# Fitting a nanobody to ribosomal protein bS6

This site on the small ribosomal subunit protein bS6, from an Omnitrophica bacterium, poses a problem of mixed chemistry. Its strands and an adjoining loop display aromatic and aliphatic side chains among lysines, arginines and glutamate. A binder has to cover nonpolar surface while leaving charged groups with water or a polar partner.

The target sequence is: MNNYEAIFIIKSDKEENIEKAINQITKNVTDNKGKVLKTEKWGNKRLAYPIKKHKEGAYIKLNFSLDPLQVVKLDKACKLISGILRALIIKK

The starting nanobody is: EVQLQASGGGLVQAGGSLRLSCAASRSLSDFIEMGWYRQAPGKQRELVASIDLANYTYYPDSVKGRFAISRDNAENTVYLQMNSLKPEDTAVYYCNTLPPYEPDFWGQGTQVTVSS

Co-folded model of the target and the binder:
């Protein structure tokens, strides 16, 4: 089990999409036997370039623990979530 | 508060190269994303390069293959290597950083002039 930090950029055009995406991310972590340690909402921010025609997005930082062998599976699962513009997973 | 000091601009002939530097007063690991923008007289400011915490880089088509962004975390400095410069690259170049809990920060610009 290692500690990870991930940054997600979520579509911010509807508030319900932000909460839905956070719930889906959390479920993906627990489905892969991980544990969410902290969730931080950094608010809506301008993007340096448009992503899927969006010029801004809601930034979420997630701290979690996960078996390193499951990180690729988690990353792939999170990238299938339609409300996520971008996901960045960083080993702590 | 973050201070960003951009340097390395100047006059260069078309086809030449320049390397811009942007020194930050804070660790680069504190920023989600860092980037270079440019603004020519009478035009809107535009992104020319960005780099994130995972070292993913982005370039618009107008500079792709000619410009390269990089960072040196030990020196708290972000670089823009500009090759095969064209007169249309003439602009003031600005660096920018995006922290998690604060608005983004902008450096003072450095002038790049490309003569034909």

None of these binders has been made or assayed, so every structure and binding effect is a prediction. Numbering is sequential along each chain rather than by an antibody scheme, and residues belong to the binder unless labelled as the target's. Each candidate is compared with the parent sequence, the best design so far.

## Glu33 to Val, Asp52 to Leu, Leu98 to Ile, Tyr101 to Phe

These swaps span all three binding loops, CDR1 to CDR3. Glu33 grazes target Ala48 and Tyr49, while Asp52 forms a salt bridge with target Arg86 and touches target Leu88. Leu98 rests on target Lys45, and Tyr101 hydrogen-bonds to target Glu40 and Trp42.

This candidate is predicted to bind less tightly than the parent sequence. No reliable pose emerges, so the loss of polar partners is only a possible cause.

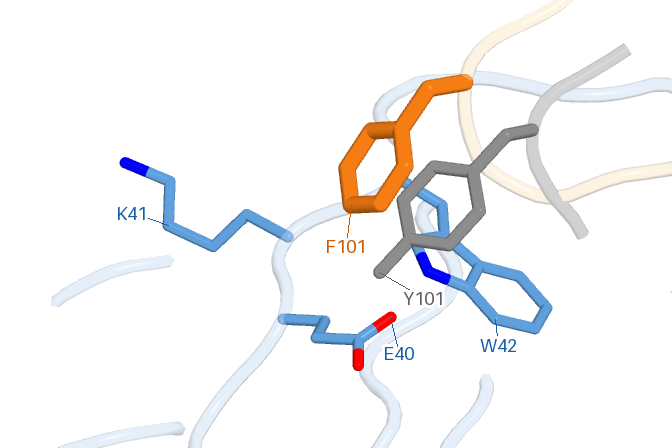
Tyr101 to Phe beside target Glu40, Lys41 and Trp42, with the old side chain gray, the new one orange and target residues blue. Each close-up shows one of several predicted models, with close polar atoms joined by dashes; only those that persist from model to model count as bonds in the text.

## Ile32 to Met, Leu53 to Met

Ile32 in CDR1 nestles against target Trp42, Lys45 and Tyr59, and Leu53 in CDR2 meets target Ile90.

Consider methionine at both positions: predicted affinity is lowered. The binder cannot be placed with confidence. Flexible chains may fit less well than branched ones, but neither swap can be blamed alone.

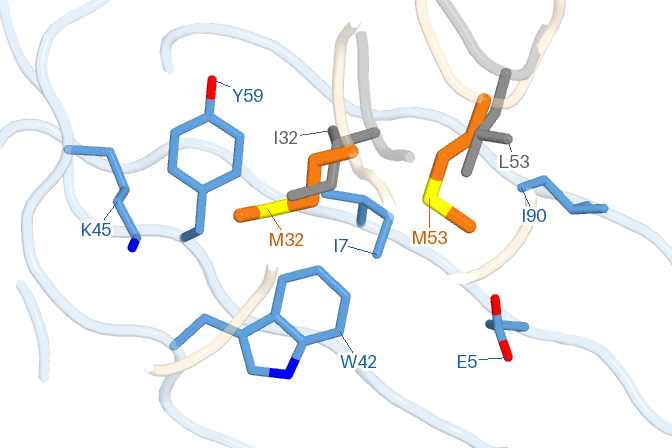
Ile32 to Met and Leu53 to Met near target Trp42, Lys45, Tyr59 and Ile90.

## Tyr101 to Leu

Tyr101 in CDR3 lays its ring against target Trp42, besides making its two hydrogen bonds.

With leucine here, the modelled association seems to hold, and the parent sequence is kept. Leu101 still touches target Trp42 but makes neither hydrogen bond, suggesting that nonpolar contact supplies much of this position's value. An exposed hydrogen bond often gains little because it replaces one with water.

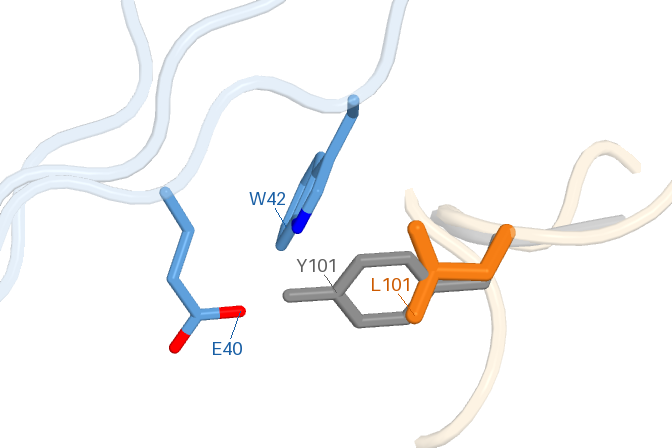
Tyr101 to Leu beside target Glu40 and Trp42.

## Ile32 to Val

This swap removes one carbon from the side chain lying against target Trp42, Lys45 and Tyr59.

For this candidate, predicted binding deteriorates, and no dependable pose is found. Valine keeps isoleucine's branching near the backbone, so the precise size and shape of Ile32 probably matter.

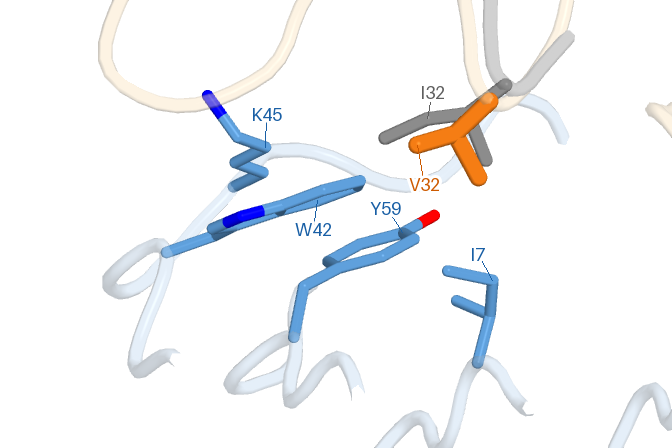
Ile32 to Val among target Ile7, Trp42, Lys45 and Tyr59.

## Leu53 to Tyr, Tyr56 to Trp, Asn96 to Ser, Asp104 to Ser

In CDR2, Leu53 contacts target Ile90 and Tyr56 lies against target Arg86. In CDR3, Asn96 brushes target Arg46, with which Asp104 forms a salt bridge.

The resulting complex is predicted to be weaker than that of the parent sequence. Tyr53 hydrogen-bonds to target Glu5 and touches target Ile7 and Ile90, and Ala54 also reaches the latter. However, Trp56 only skims target Arg86, and neither serine holds a contact. The losses at the two arginines may outweigh the gains.

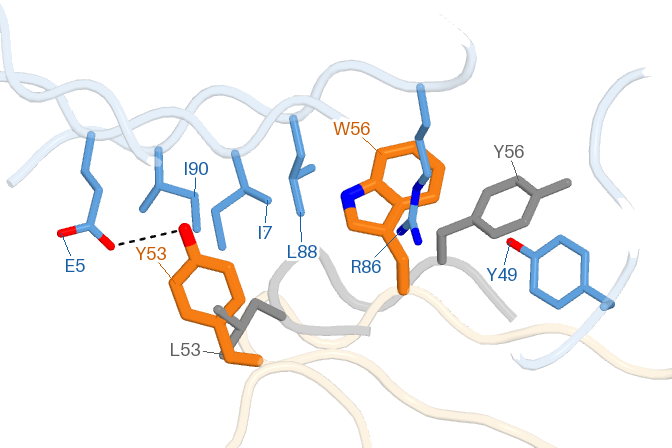
Leu53 to Tyr and Tyr56 to Trp near target Glu5, Ile7, Arg86 and Ile90.

## Pro100 to Ser

Pro100 in CDR3 presses against target Trp42 and makes a backbone hydrogen bond with target Lys45.

Consider serine in its place: computed affinity is sharply lowered, with no trustworthy pose. A small polar side chain plausibly offers too little surface to the target's tryptophan ring.

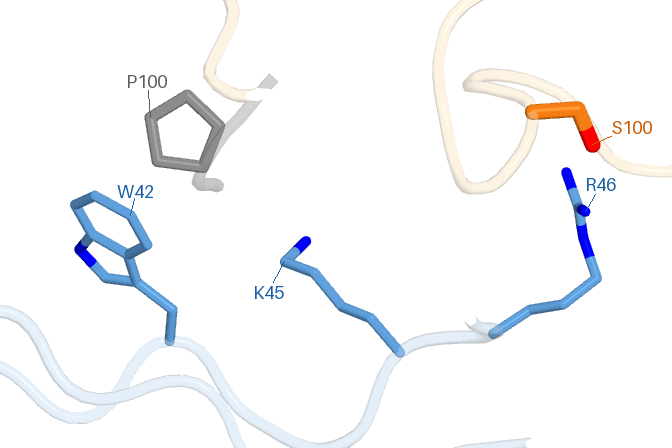
Pro100 to Ser, laid onto the earlier design's pose, beside target Trp42, Lys45 and Arg46.

## Glu33 to Gln, Ala54 to Leu, Pro100 to Arg, Asp104 to Glu

Glu33 only just reaches target Ala48 and Tyr49, and Ala54 grazes target Leu88. Pro100 sits on target Trp42, and Asp104 pairs with target Arg46.

With these swaps, the modelled association seems to improve, and this candidate becomes the parent sequence. Gln33 settles against target Ala48, Leu54 covers target Leu88 and Ile90, and Glu104 keeps the salt bridge. Arg100 preserves both of proline's contacts, although it lies near the like charge of target Lys61. Added nonpolar burial is a likely benefit, but no single swap can take the credit.

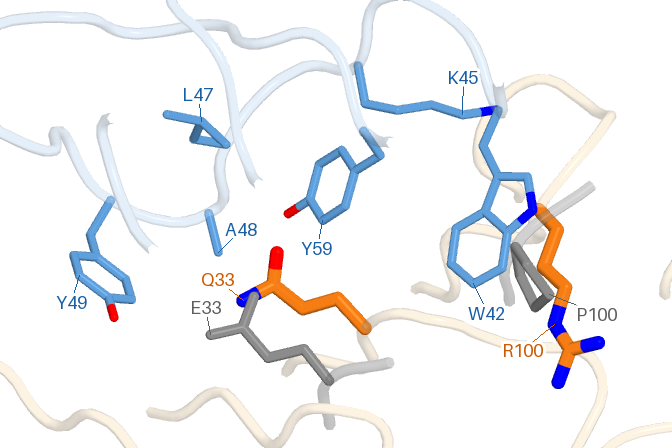
Pro100 to Arg and Glu33 to Gln near target Trp42, Lys45, Ala48 and Tyr49.

## Tyr58 to Met

Tyr58 in CDR2 leans on target Tyr49, in the loop beside the strands.

The methionine variant is expected to bind less tightly than the parent sequence. Met58 still reaches the same residue, so a broad, rigid ring may simply match it better than a flexible chain does.

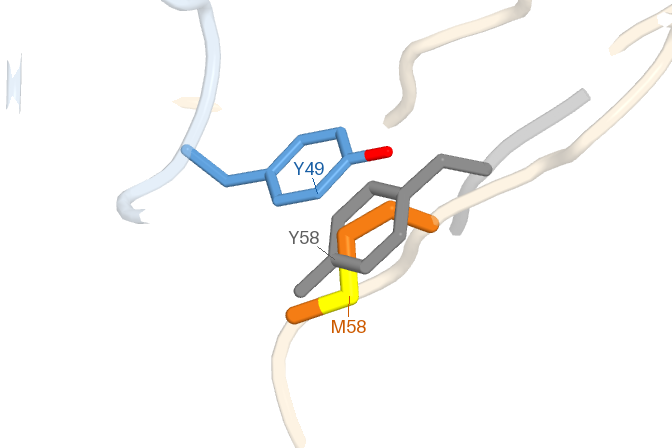
Tyr58 to Met beside target Tyr49.

## Thr57 to Ile

Thr57 lies between two contacting tyrosines in CDR2 but has no lasting target contact itself.

For this candidate, predicted binding improves, and Ile57 is carried forward. It makes no steady contact either, and the salt bridge from Asp52 to target Arg86 disappears. The contacts do not explain the gain, though an effect on the binder's local conformation is possible.

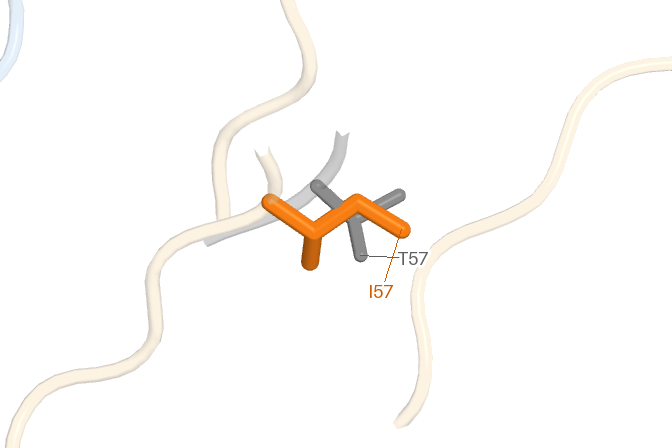
Thr57 to Ile, with no target residue close enough to be drawn.

## Ile32 to Leu, Tyr56 to Ser, Tyr58 to Ile, Leu98 to Trp

Ile32 meets target Trp42, Lys45 and Tyr59. Tyr56, Tyr58 and Leu98 rest on target Arg86, Tyr49 and Lys45, respectively.

Consider the four swaps together: predicted affinity is greatly lowered. No convincing pose remains. Removing two rings while adding a bulky one elsewhere may spoil the fit in several places.

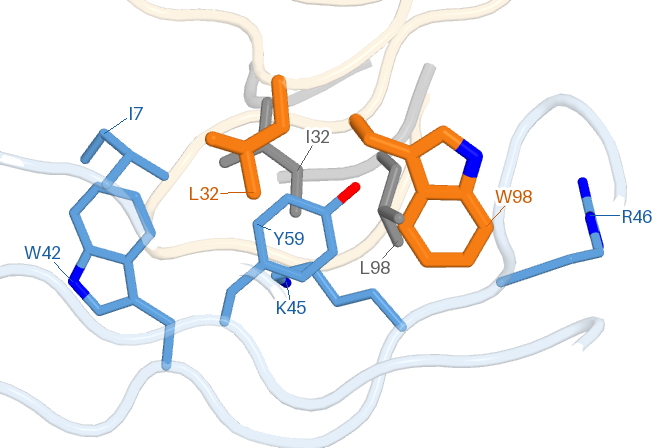
Ile32 to Leu and Leu98 to Trp near target Trp42, Lys45, Arg46 and Tyr59.

## Tyr56 to Glu, Tyr58 to Val, Leu98 to Asp, Arg100 to Asn

The tyrosines cover target Arg86 and Tyr49, while Leu98 and Arg100 lie against target Lys45 and Trp42.

With these replacements, the computed association seems to deteriorate severely, and the binder's placement is uncertain. Acids near arginine and lysine look complementary, but those target residues also offer surface for packing. Losing that packing probably costs more than the charges return.

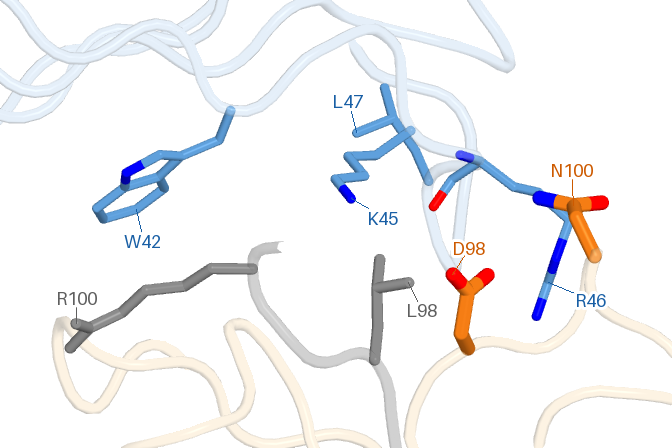
Arg100 to Asn and Leu98 to Asp, laid onto the earlier design's pose, near target Trp42, Lys45 and Arg46.

## Tyr56 to Asp, Tyr58 to Leu, Arg100 to Ser, Tyr101 to Phe

Tyr56 and Tyr58 contact target Arg86 and Tyr49. Arg100 and Tyr101 both touch target Trp42, and Tyr101 hydrogen-bonds to it and to target Glu40.

For this candidate, predicted binding deteriorates steeply, leaving no reliable pose. Serine at position 100 is already unfavorable alone in an earlier parent sequence, making it a suspect alongside the lost CDR2 rings.

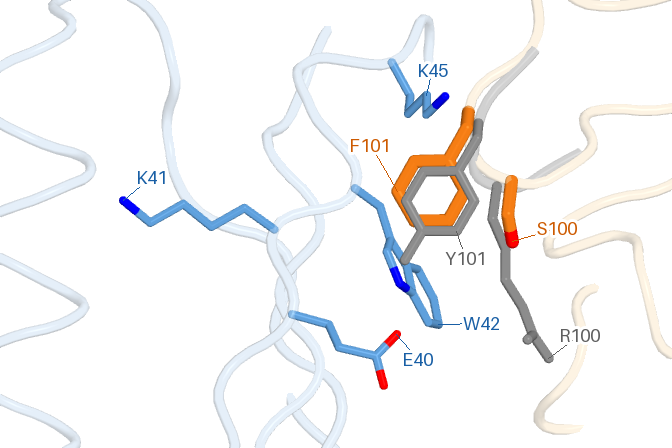
Tyr101 to Phe and Arg100 to Ser, laid onto the earlier design's pose, near target Glu40, Trp42 and Lys45.

## Leu53 to Ile, Leu98 to Ile

In the current parent sequence, Leu53 touches target Ile7 and Trp42, and Leu98 touches target Lys45. Both swaps move a branch point without changing size.

This complex is predicted to be tighter, and both swaps enter the parent sequence. Ile53 keeps the same partners, Ile98 adds target Arg46, and the unchanged Leu54 gains target Ile9 and Ala87. The pair may seat the loops more snugly, though their contributions cannot be separated.

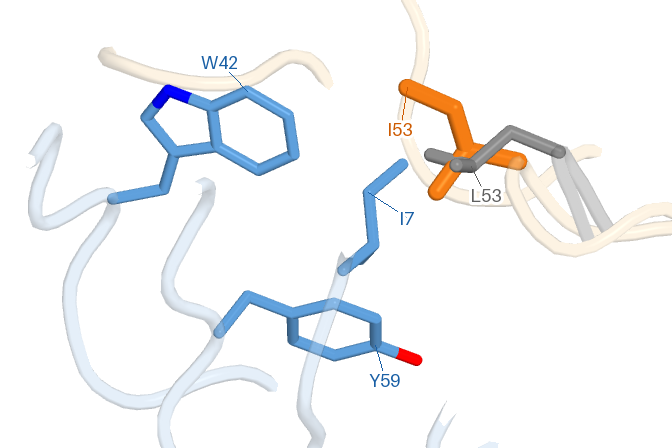
Leu53 to Ile near target Ile7, Trp42 and Tyr59.

## Ile53 to Leu, Leu54 to Val, Tyr56 to Ser, Glu104 to Asp

Ile53 contacts target Ile7 and Trp42, and Leu54 spans target Ile7, Ile9, Arg86, Ala87 and Leu88. Tyr56 meets target Tyr49 and Arg86, and Glu104 pairs with target Arg46.

Consider this combination: expected affinity is much lower. Leu53 makes only glancing contacts, and Val54 touches just target Ile90. Asp104 keeps the salt bridge, Ser56 hydrogen-bonds to target Arg86, and Asp52 regains its bridge to that arginine. These and other gains apparently cannot replace the lost CDR2 packing.

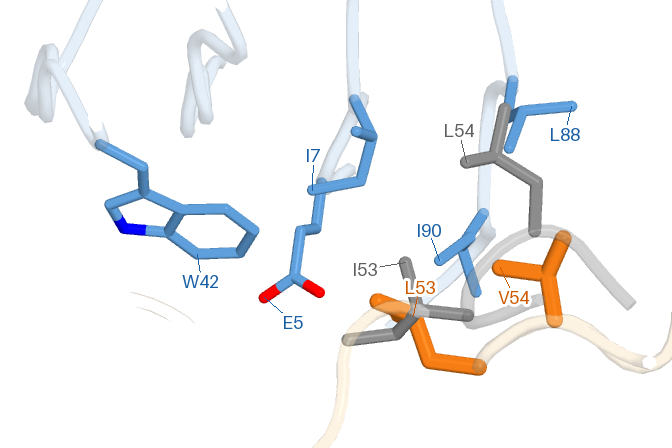
Leu54 to Val and Ile53 to Leu, with the old binder laid onto the new pose, near target Ile7, Trp42, Leu88 and Ile90.

## Ile32 to Phe, Arg100 to Met

Ile32 sits against target Trp42, Lys45 and Tyr59. Arg100 shares the first two partners and lies close to target Lys61.

With both swaps, the modelled association seems to deteriorate. The new residues keep the old contacts, the like-charge pairing goes, and Gln33 gains contacts with target Arg46 and Leu47. However, Ile53 leaves target Trp42, and Tyr101 loses its bond to target Glu40. The larger Phe32 may displace its neighbors, though Met100 could also contribute.

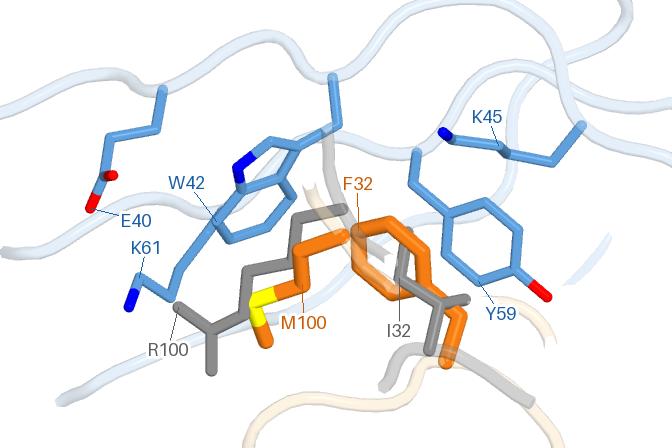
Ile32 to Phe and Arg100 to Met near target Trp42, Lys45, Tyr59 and Lys61.

## Ile32 to Leu, Gln33 to Glu, Asn55 to Asp, Ile57 to Thr

Ile32 contacts target Trp42, Lys45 and Tyr59, while Gln33 touches target Ala48 and hydrogen-bonds to its backbone. Asn55 and Ile57 have no steady target partners.

For this candidate, predicted binding deteriorates greatly. Leu32 keeps its partners, but Glu33 lacks the hydrogen bond and Leu54 loses target Ile9, even as Asp52 again bridges to target Arg86. Charged glutamate cannot donate a hydrogen bond as glutamine can, and undoing the favorable Ile57 swap probably adds to the cost.

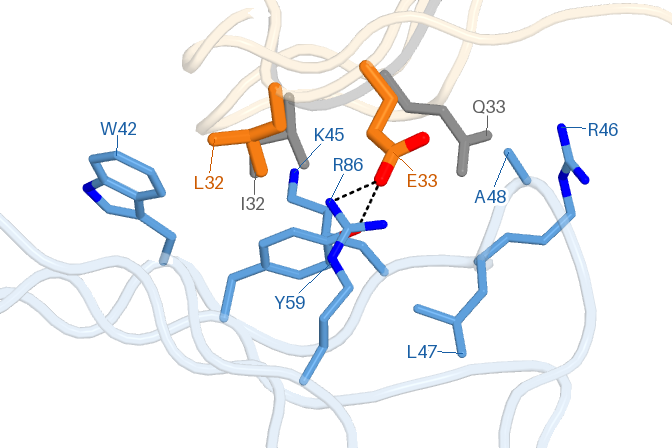
Ile32 to Leu and Gln33 to Glu near target Trp42, Lys45, Ala48 and Tyr59.

## The resulting design and what the target wants

The best design is the candidate that introduces Ile53 and Ile98, having inherited Gln33, Leu54, Ile57, Arg100 and Glu104. It is predicted to bind far better than the start, with moderate confidence in the modelled interface.

Its sequence is: EVQLQASGGGLVQAGGSLRLSCAASRSLSDFIQMGWYRQAPGKQRELVASIDILNYIYYPDSVKGRFAISRDNAENTVYLQMNSLKPEDTAVYYCNTIPRYEPEFWGQGTQVTVSS

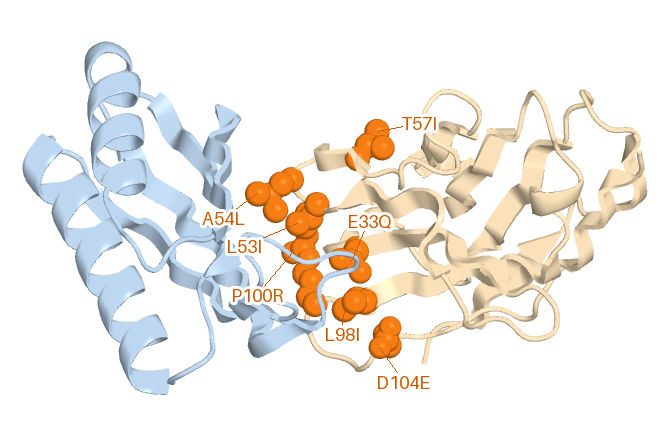
The whole final complex, with the target pale blue, the binder pale orange and side chains that differ from the start as orange spheres.

The predictions favor closely fitted aliphatic side chains over the target's strands: Ile32 and Ile53 around target Trp42, Leu54 across target Ile7, Ile9 and Leu88, and Ile98 along target Lys45 and Arg46. They also favor tyrosines at 56 and 58 against target Arg86 and Tyr49, and isoleucine at 57 despite its lack of contact. Positions 100 and 101 appear to need enough nonpolar surface to cover target Trp42, with leucine an acceptable alternative at 101.

The favored polar contacts join Gln33 to the target Ala48 backbone, and Tyr37, Asn96 and Glu104 to target Arg46, while backbone hydrogen bonds link CDR3 to target Lys45. Although many of these preferences rest on grouped swaps, the predictions argue against reshaping Ile32, putting a small polar residue at 100, removing the CDR2 rings, or trading packing for extra charge pairs.